# Mutating an antibody Fv against a Streptomyces carrier domain-containing protein

The target, a carrier domain-containing protein from Streptomyces: MDAEREARIAEVAVKARPLWAEHRDSGVLQEFLKEIGCDSVDAVMVTRQVVKCSLGEAQEMFLTAPCRATELAAHNALMDALERSQGAT

The starting antibody Fv: VH: EVQLVESGGGLVQPGGSLRLSCAASGFTDDEYYIHWVRQAPGKGLEWVAKILVEYGLKYYADSVKGRFTISADTSKNTAYLQMNSLRAEDTAVYYCSRSEFGPYSAILKYWGQGTLVTVSS VL: DIQMTQSPSSLSASVGDRVTITCRASQDIGNNLAWYQQKPGKAPKLLIYSADTLQSGVPSRFSGSRSGTDFTLTISSLQPEDFATYYCQQSGSAPPTTFGQGTKVEIK

Predicted complex (target, then binder):
Amino acid sequence: MDAEREARIAEVAVKARPLWAEHRDSGVLQEFLKEIGCDSVDAVMVTRQVVKCSLGEAQEMFLTAPCRATELAAHNALMDALERSQGAT
Amino acid sequence: EVQLVESGGGLVQPGGSLRLSCAASGFTDDEYYIHWVRQAPGKGLEWVAKILVEYGLKYYADSVKGRFTISADTSKNTAYLQMNSLRAEDTAVYYCSRSEFGPYSAILKYWGQGTLVTVSS
Amino acid sequence: DIQMTQSPSSLSASVGDRVTITCRASQDIGNNLAWYQQKPGKAPKLLIYSADTLQSGVPSRFSGSRSGTDFTLTISSLQPEDFATYYCQQSGSAPPTTFGQGTKVEIK
Repeated sequence: MDAEREARIAEVAVKARPLWAEHRDSGVLQEFLKEIGCDSVDAVMVTRQVVKCSLGEAQEMFLTAPCRATELAAHNALMDALERSQGAT
Repeated sequence: EVQLVESGGGLVQPGGSLRLSCAASGFTDDEYYIHWVRQAPGKGLEWVAKILVEYGLKYYADSVKGRFTISADTSKNTAYLQMNSLRAEDTAVYYCSRSEFGPYSAILKYWGQGTLVTVSS
Repeated sequence: DIQMTQSPSSLSASVGDRVTITCRASQDIGNNLAWYQQKPGKAPKLLIYSADTLQSGVPSRFSGSRSGTDFTLTISSLQPEDFATYYCQQSGSAPPTTFGQGTKVEIK
């Protein structure tokens, strides 16, 4: 991950941290990240820093947020396709 | 009263396939995990896979990735474990277990009775 | 992956004895440890979660504790129904979750 992306994630985390501290609500956090234009990678990385959780936990918070239903569907479609290609043996 | 019931175990040759079912009754929450945990004869417990049912998020132990597929059908309150390319070391009693979504998601609070899978020539 | 080293593998004890079983995690897991009891031919039963919290319906003679990465299950006064195998489980939310090898508690 390059320094420019790391700086952007850190800047967004500064803005997101008060929302998390006040609400302790994944939906509120993810809505904010979506409104300011974070893609999946940035939103997950910001979530990890702000919530202070594992990468896997951050990904789960992102994918289970109501505002990320499209991303969840895409993730599951990809996982289903990978399972089909592995099972073709 | 809550209950989990596994079915689908049996004797199968190496390279074969089986599908296990975990039927749930009496539960009211919509957001939960179903886990599969196995126990080889005379051995300890090994976590195999989990699914976060409403969201379809799936996780697998390295020992079964690419061979086993977990799934769920919420209209039937049933989770499944499709086991392909079975090996002798997959011989075990397979339990399903249910945990709550949230901070205690790895806590295996509810268990079925288990179903035996024997992989042998 | 996090390795859980459970000891002893077996022990013999009499009704009324104090029994202590330990698990050590290969890295810091905080309080994310659960204990299970399993009797022959039965599914495991949750006893303790979060290192020291008793599950509802579990007798108060069972207790759990943590010191760093070392976790202890104690049965203060062993009862006839406590002869079983006990497993620890690191209970963090990220897979893979792992179990200790088990401790069989037998009648002396």

The site is mostly helical. At the start, H:Y33, H:L52 and H:Y59 meet target E60, while H:Y55, H:L57 and H:F101 cover the patch formed by L63, T64 and L72. H:K58 and H:Y60 reach E83.

The prefixes H: and L: mark the binder's heavy and light chains, each numbered sequentially; residues without a prefix belong to the target. Every structure and binding change here is a computational prediction, not an observation.

## Trial 1: H:K58R/H:Y104H/L:G30Y/L:G92E

H:K58, in CDR-H2, forms a salt bridge with E83. H:Y104 (CDR-H3), L:G30 (CDR-L1) and L:G92 (CDR-L3) make no steady contact. Would you call this variant a gain or a loss for binding?

A predicted gain, and it becomes the running best. The pose shifts. H:R58 pairs with D80 and E83, rests against M79 and makes a backbone hydrogen bond to H75. L:E92 pairs with R48 and bonds backbone to backbone with G56. L:Y30 lies against R48, H:H104 grazes E57, and H:K50 gains a salt bridge with E60. Matching charges plausibly helps, though this trial cannot apportion the credit.

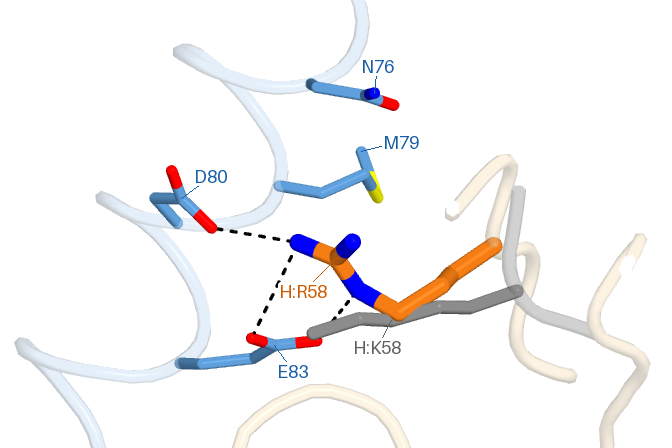
H:K58R beside N76, M79, D80 and E83, with the old side chain gray, the new one orange and target residues blue. Throughout, dashed lines are the polar contacts of just the one model drawn; only those that persist from model to model count as bonds in the text.

## Trial 2: H:L52Q/H:R58P

In CDR-H2, H:L52 only brushes T64, while H:R58 engages H75, M79, D80 and E83. What is the verdict on this pair?

Strongly unfavourable: predicted binding is much weaker, and the binder cannot be placed reliably. Proline removes the charge and constrains the backbone, a possible cause, but H:L52Q may contribute too.

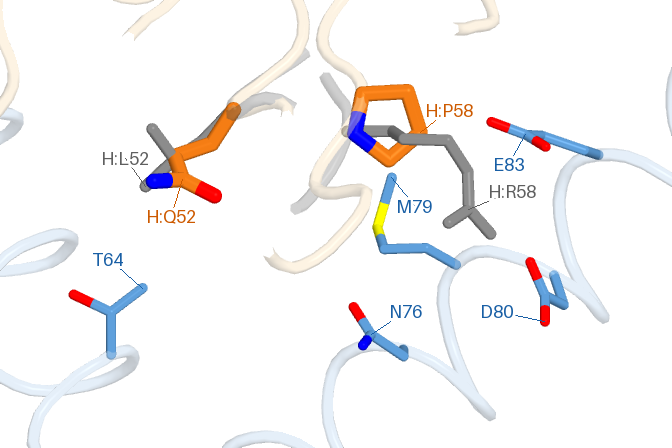
H:R58P and H:L52Q with T64, N76, M79, D80 and E83.

## Trial 3: H:L57G/L:Y30L/L:N32P/L:S91Y

H:L57 (CDR-H2) nestles against E60, L63, L72 and H75. In CDR-L1, L:Y30 touches R48 and L:N32 touches S54, to which the backbone of L:S91 (CDR-L3) hydrogen-bonds. Is binding tightened or loosened?

Neither, by the look of the prediction, so the running best stands. H:G57 gives up the packing but makes a backbone hydrogen bond to N76. L:L30 hardly reaches R48, L:P32 stays against S54, and L:Y91 keeps its bond while adding packing with S54 and E57. Gains and losses may cancel.

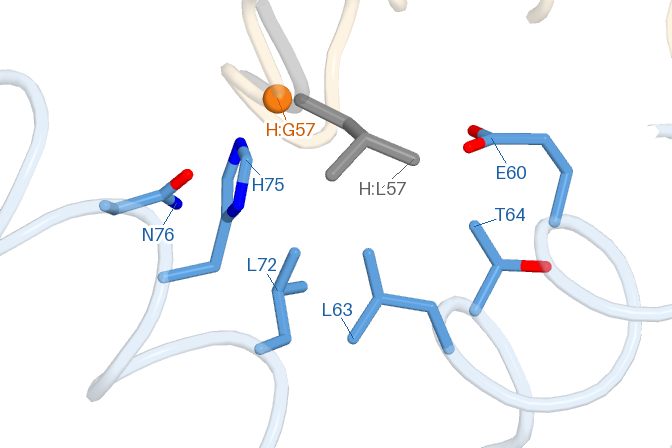
H:L57G with E60, L63, T64, L72, H75 and N76.

## Trial 4: H:R58Q/H:P103G

H:R58 pairs with D80 and E83, and H:P103, in CDR-H3, sits against V51. Does this variant retain less affinity than the running best?

Yes, it is predicted to retain far less. H:Q58 keeps only the M79 contact, H:G103 just skims E57, and the hydrogen bond from H:Y60 to E83 disappears. Glutamine is polar but uncharged, so the lost salt bridges are a likely cause, though a more flexible CDR-H3 could also matter.

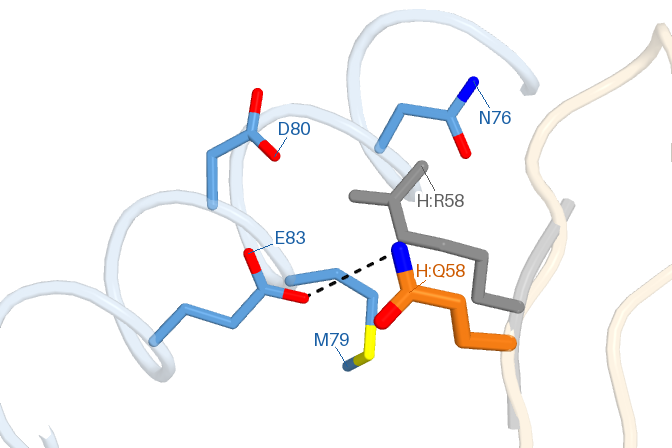
H:R58Q with N76, M79, D80 and E83.

## Trial 5: H:V53P/H:P103I

H:V53, in CDR-H2, has no lasting target contact, and H:P103 touches V51. Should this be considered a gain-of-binding variant?

Yes, it gains predicted binding and becomes the running best. H:P53 makes no steady contact either, and H:I103 only brushes V51, C53 and E57. Nearby, the H:H104 backbone now hydrogen-bonds to E57, and H:S105 bonds to E60. The benefit may come indirectly through loop shape, and neither mutation can claim it alone.

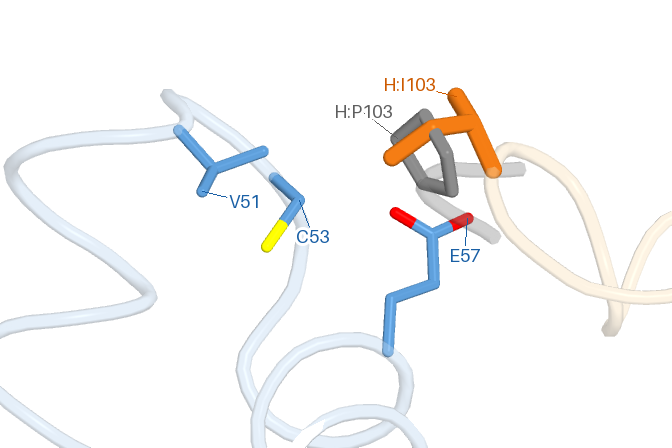
H:P103I with V51, C53 and E57.

## Trial 6: H:Y55P/L:E92F

H:Y55 (CDR-H2) covers T64 and L72, its backbone bonding to N76. L:E92 pairs with R48 and bonds to the backbone of L55 and G56. A gain or a loss, in your view?

A large predicted loss. H:P55 keeps the packing but loses the N76 bond. L:F92 lies against S54 and L55 and keeps the G56 bond, but cannot form a salt bridge. H:R58 also parts from E83. Nonpolar contact seems a poor replacement for these polar links.

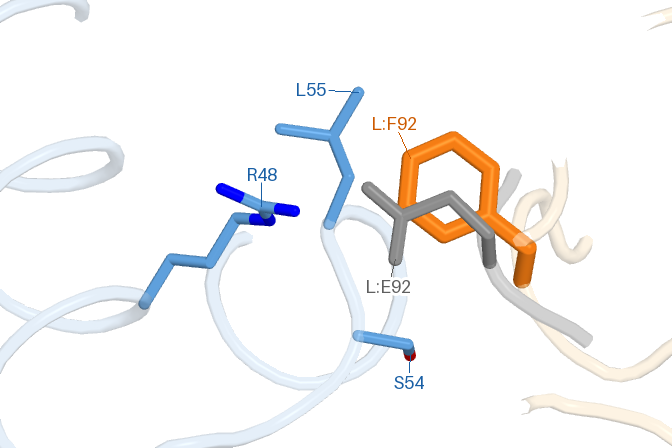
L:E92F with R48, S54 and L55.

## Trial 7: H:G56Y/H:S105D

H:G56 (CDR-H2) grazes N76, and H:S105 (CDR-H3) hydrogen-bonds to E60. What is the verdict here?

Unfavourable, with much weaker modelled binding. H:Y56 still only grazes N76, while H:D105 presses a negative charge close to E57 and E60. Repulsion is the natural suspect, although replacing the glycine could also strain CDR-H2.

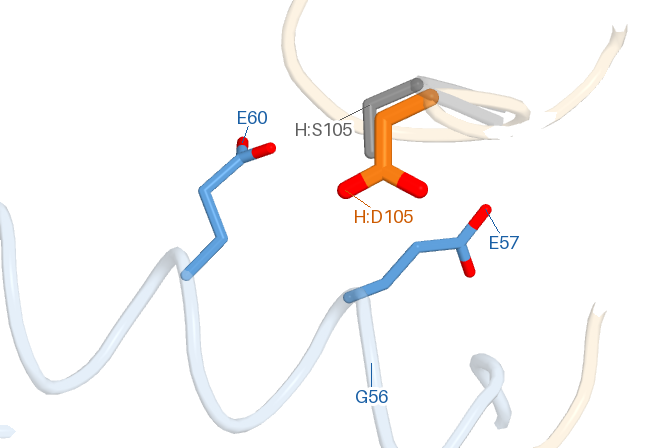
H:S105D with G56, E57 and E60.

## Trial 8: H:R58A

H:R58 forms salt bridges with D80 and E83. With alanine in its place, is binding tightened or loosened?

Greatly loosened, according to the prediction. H:A58 makes no steady contact. H:Y59 also leaves H75, and the framework residues H:Y60 and H:T69 lose contacts with E83. This single mutation isolates the arginine, whose long, charged side chain appears to hold its neighbours against the helix as well.

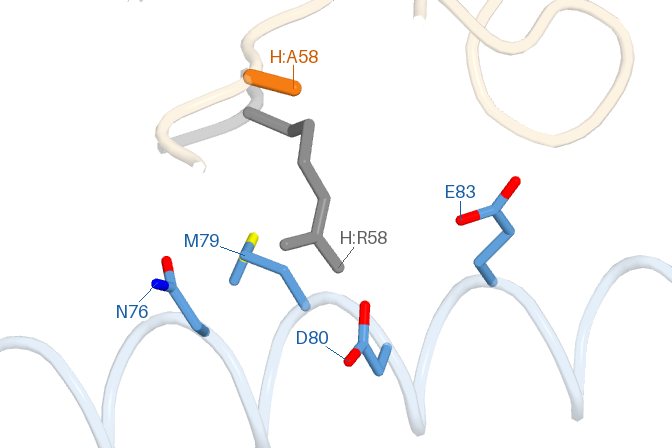
H:R58A with N76, M79, D80 and E83.

## Trial 9: L:E92K

L:E92 pairs with R48 and bonds to the backbone of L55 and G56. Does the lysine variant retain less affinity than the running best?

Yes, far less is expected. The pose shifts, leaving L:K92 in glancing contact with C53, S54 and E57. Even H:L57 and H:Y59 lose H75. Reversing the charge that faced R48 probably removes an anchor that orients the whole Fv.

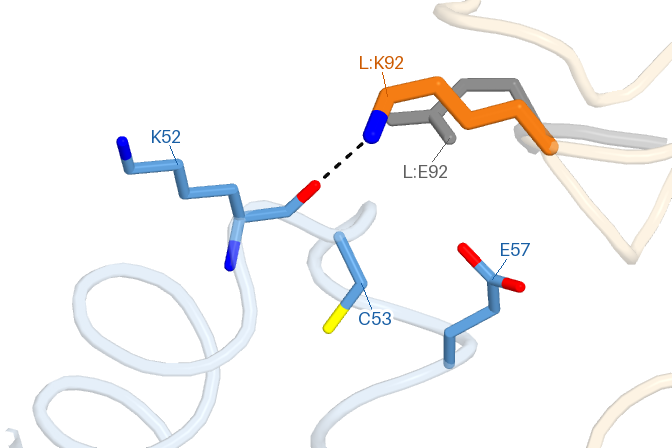
L:E92K with K52, C53 and E57, the old binder laid onto the new pose.

## Trial 10: H:L57V/H:S105R/L:Y30G/L:N32G

H:L57 lies against L63, L72 and H75, and H:S105 bonds to E60. L:Y30 and L:N32 touch R48 and S54, respectively. Does this count as a gain-of-binding variant?

No, predicted binding falls sharply, and no trustworthy pose emerges to show why. Arginine might seem suited to E57 and E60, but it could be too bulky here, and the glycines may loosen CDR-L1. No one mutation can be blamed.

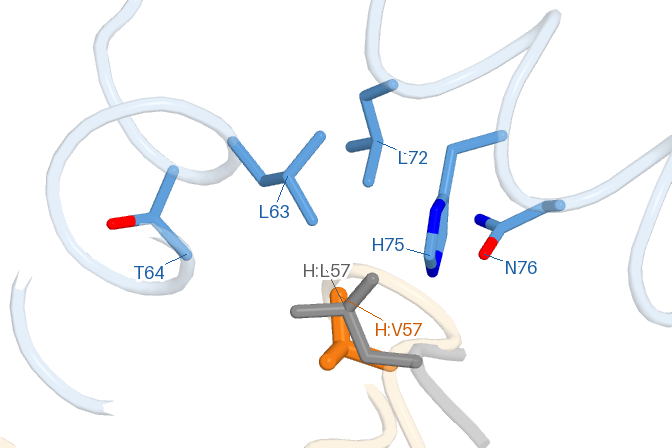
H:L57V with L63, T64, L72, H75 and N76.

## Trial 11: H:G56Q/H:R58Q/H:Y59Q/H:F101K

In CDR-H2, H:G56 skims N76, H:R58 pairs with D80 and E83, and H:Y59 leans on H75. H:F101 (CDR-H3) covers E60 and T64. Would you expect a gain or a loss?

The computed result is a large loss. H:Q56 and H:Q59 hardly touch the target, and H:Q58 has no steady contact. H:K101 stays against T64 and hydrogen-bonds to it. Given trial 8, losing the arginine could be explanation enough, so the other mutations remain hard to judge.

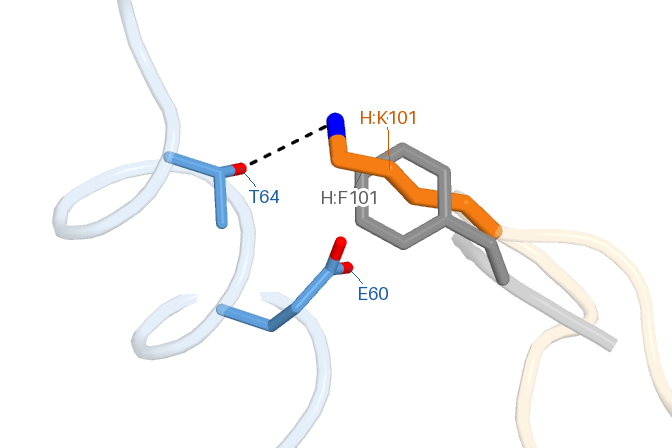
H:F101K with E60 and T64.

## Trial 12: H:Y59D

The ring of H:Y59 rests against H75. What is the verdict on aspartate here?

Neutral: predicted binding is about the same, and the running best stays. H:D59 scarcely reaches H75, which suggests that the ring contributes little, unlike the arginine next to it.

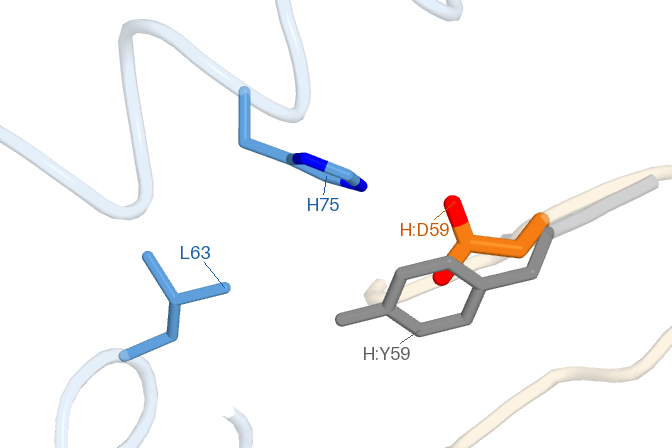
H:Y59D with L63 and H75.

## Trial 13: H:Y55G

H:Y55 covers T64 and L72 and makes a backbone hydrogen bond to N76. Without its side chain, is binding tightened or loosened?

Seemingly neither in the model, so the tyrosine stays. H:G55 loses the packing but keeps the N76 bond, while H:L57 gains contact with E60 and H:R58 with M79. The ring appears dispensable, perhaps because its neighbours compensate.

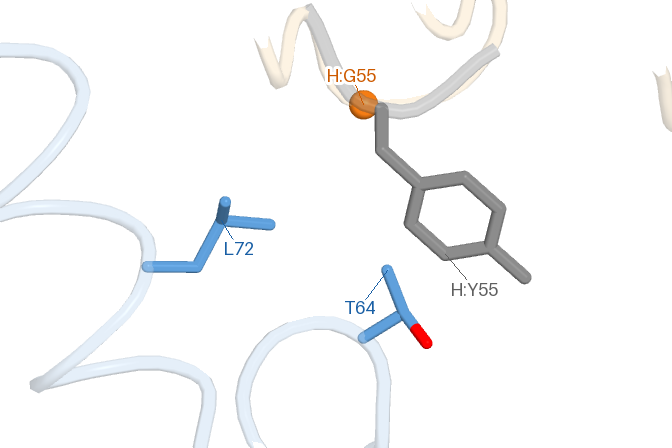
H:Y55G with T64 and L72.

## Trial 14: H:Y55L/H:R58K/H:G102D/L:Y30G

H:Y55 meets T64, L72 and N76, and H:R58 pairs with D80 and E83. The backbone of H:G102 (CDR-H3) bonds to E60, and L:Y30 touches R48. Does this variant retain less affinity than the running best?

Yes, much less is predicted. H:L55 and H:K58 preserve their predecessors' contacts, but H:D102 and L:G30 make no steady ones. The pose shifts, bringing L:E92 near the like-charged E57 and drawing H:L57 off L72 and H75. An aspartate at a position that faced E60 is a plausible but untested culprit.

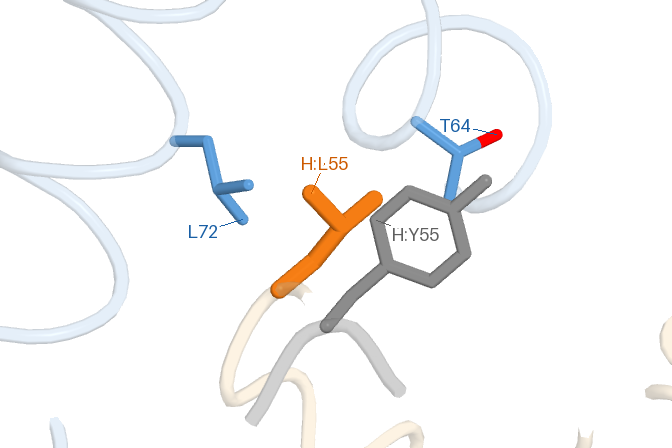
H:Y55L with T64 and L72.

## Trial 15: L:Y30T

L:Y30 lies against R48. Should the threonine variant be considered a gain of binding?

No, the prediction is neutral, and the running best is kept. L:T30 only brushes R48. As trial 3 also suggests, an aromatic ring seems optional here.

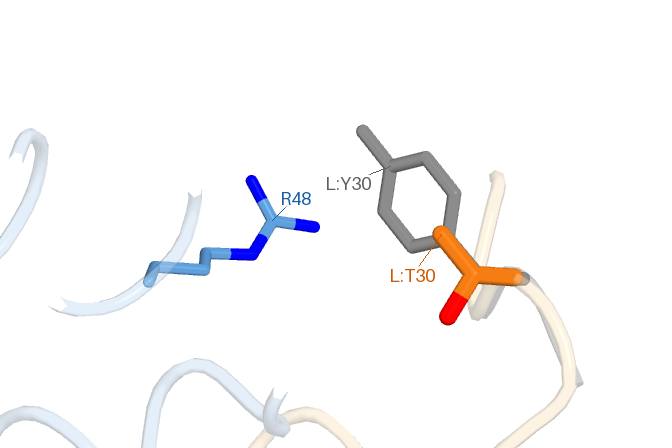
L:Y30T with R48.

## Trial 16: H:Y55L

H:Y55 sits over T64 and L72, with its backbone bonded to N76. Is leucine, on its own, a gain or a loss?

A predicted gain, making this the running best. H:L55 keeps all those contacts, while H:R58 gains packing with M79 and H:Y59 with E60. Leucine may fit the patch more comfortably than tyrosine while supplying packing that glycine cannot. The loss in trial 14 therefore probably arose from its companion mutations.

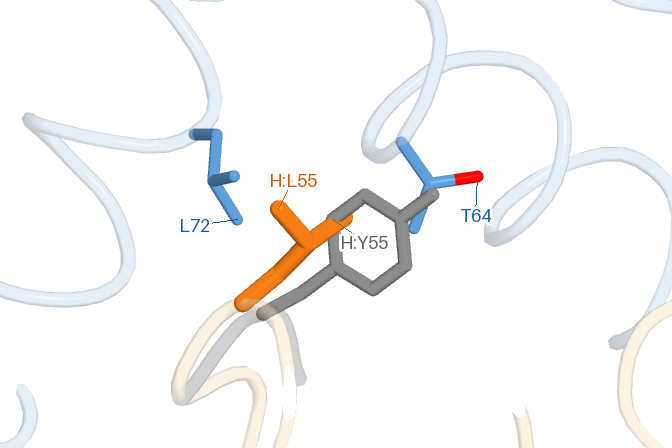
H:Y55L with T64 and L72.

## Trial 17: L:E92L

L:E92 pairs with R48, bonds backbone to backbone with L55 and G56, and also reaches the L55 backbone with its side chain. What is the verdict on leucine here?

Strongly unfavourable for predicted binding. The pose shifts and L:L92 settles against E57 without those polar links, while H:L57, H:R58 and H:Y59 all lose H75. Since an uncharged replacement also does badly, the glutamate's own interactions seem to be what matters.

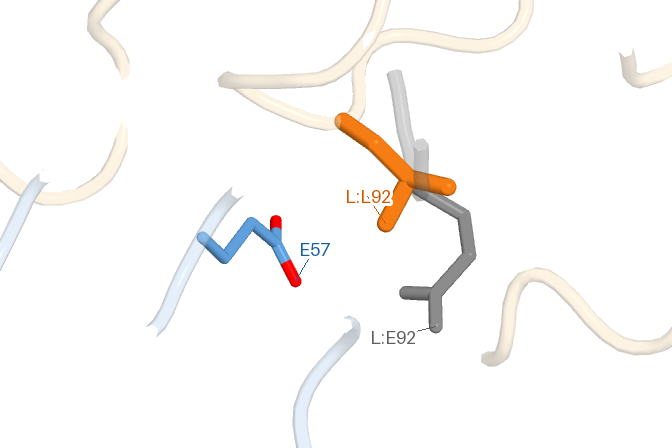
L:E92L with E57, the old binder laid onto the new pose.

## The best design

The best design overall comes from trial 16 and carries H:V53P/H:Y55L/H:K58R/H:P103I/H:Y104H/L:G30Y/L:G92E. It is predicted to bind far better than the starting Fv, with a confidently modelled interface.

Its sequence: VH: EVQLVESGGGLVQPGGSLRLSCAASGFTDDEYYIHWVRQAPGKGLEWVAKILPELGLRYYADSVKGRFTISADTSKNTAYLQMNSLRAEDTAVYYCSRSEFGIHSAILKYWGQGTLVTVSS VL: DIQMTQSPSSLSASVGDRVTITCRASQDIYNNLAWYQQKPGKAPKLLIYSADTLQSGVPSRFSGSRSGTDFTLTISSLQPEDFATYYCQQSESAPPTTFGQGTKVEIK

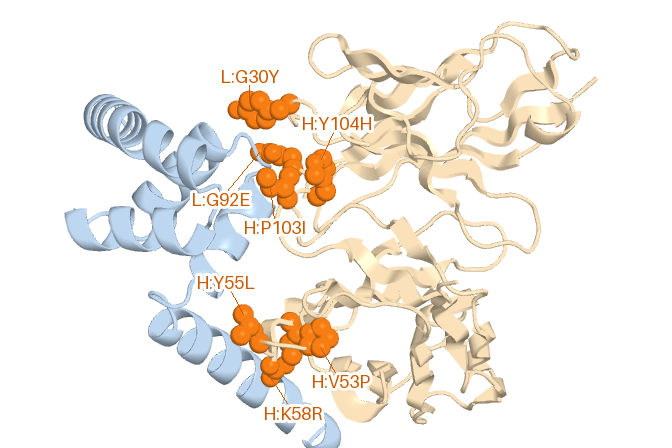
The final complex, with the target pale blue, the binder pale orange and side chains that differ from the start as orange spheres.

## What this target wants from a binder

Above all, the predictions favor complementary charges at H:58 and L:92. H:R58 pairs with D80 and E83, with H:Y60 alongside on M79, L82 and E83. Lysine can form the same salt bridges, but is never compared with arginine in isolation. L:E92 pairs with R48 and holds the backbone of L55 and G56. Every variant lacking either charge, once both are in place, fares far worse.

Between these anchors, the models favor leucine at H:55, over T64 and L72, with its backbone bond to N76 intact. Around the acidic E57 and E60, the best design offers hydrogen bonds from H:Y33, H:S105 and the CDR-H3 backbone, plus the positive charge of H:K50. H:P53 and H:I103 help as a pair, while H:59 and L:30 tolerate smaller side chains.

The predictions argue against removing the charge at H:58 and against basic or hydrophobic residues at L:92. More tentatively, since the evidence comes from combined mutations, they disfavor acidic residues at H:102 and H:105, near E57 and E60.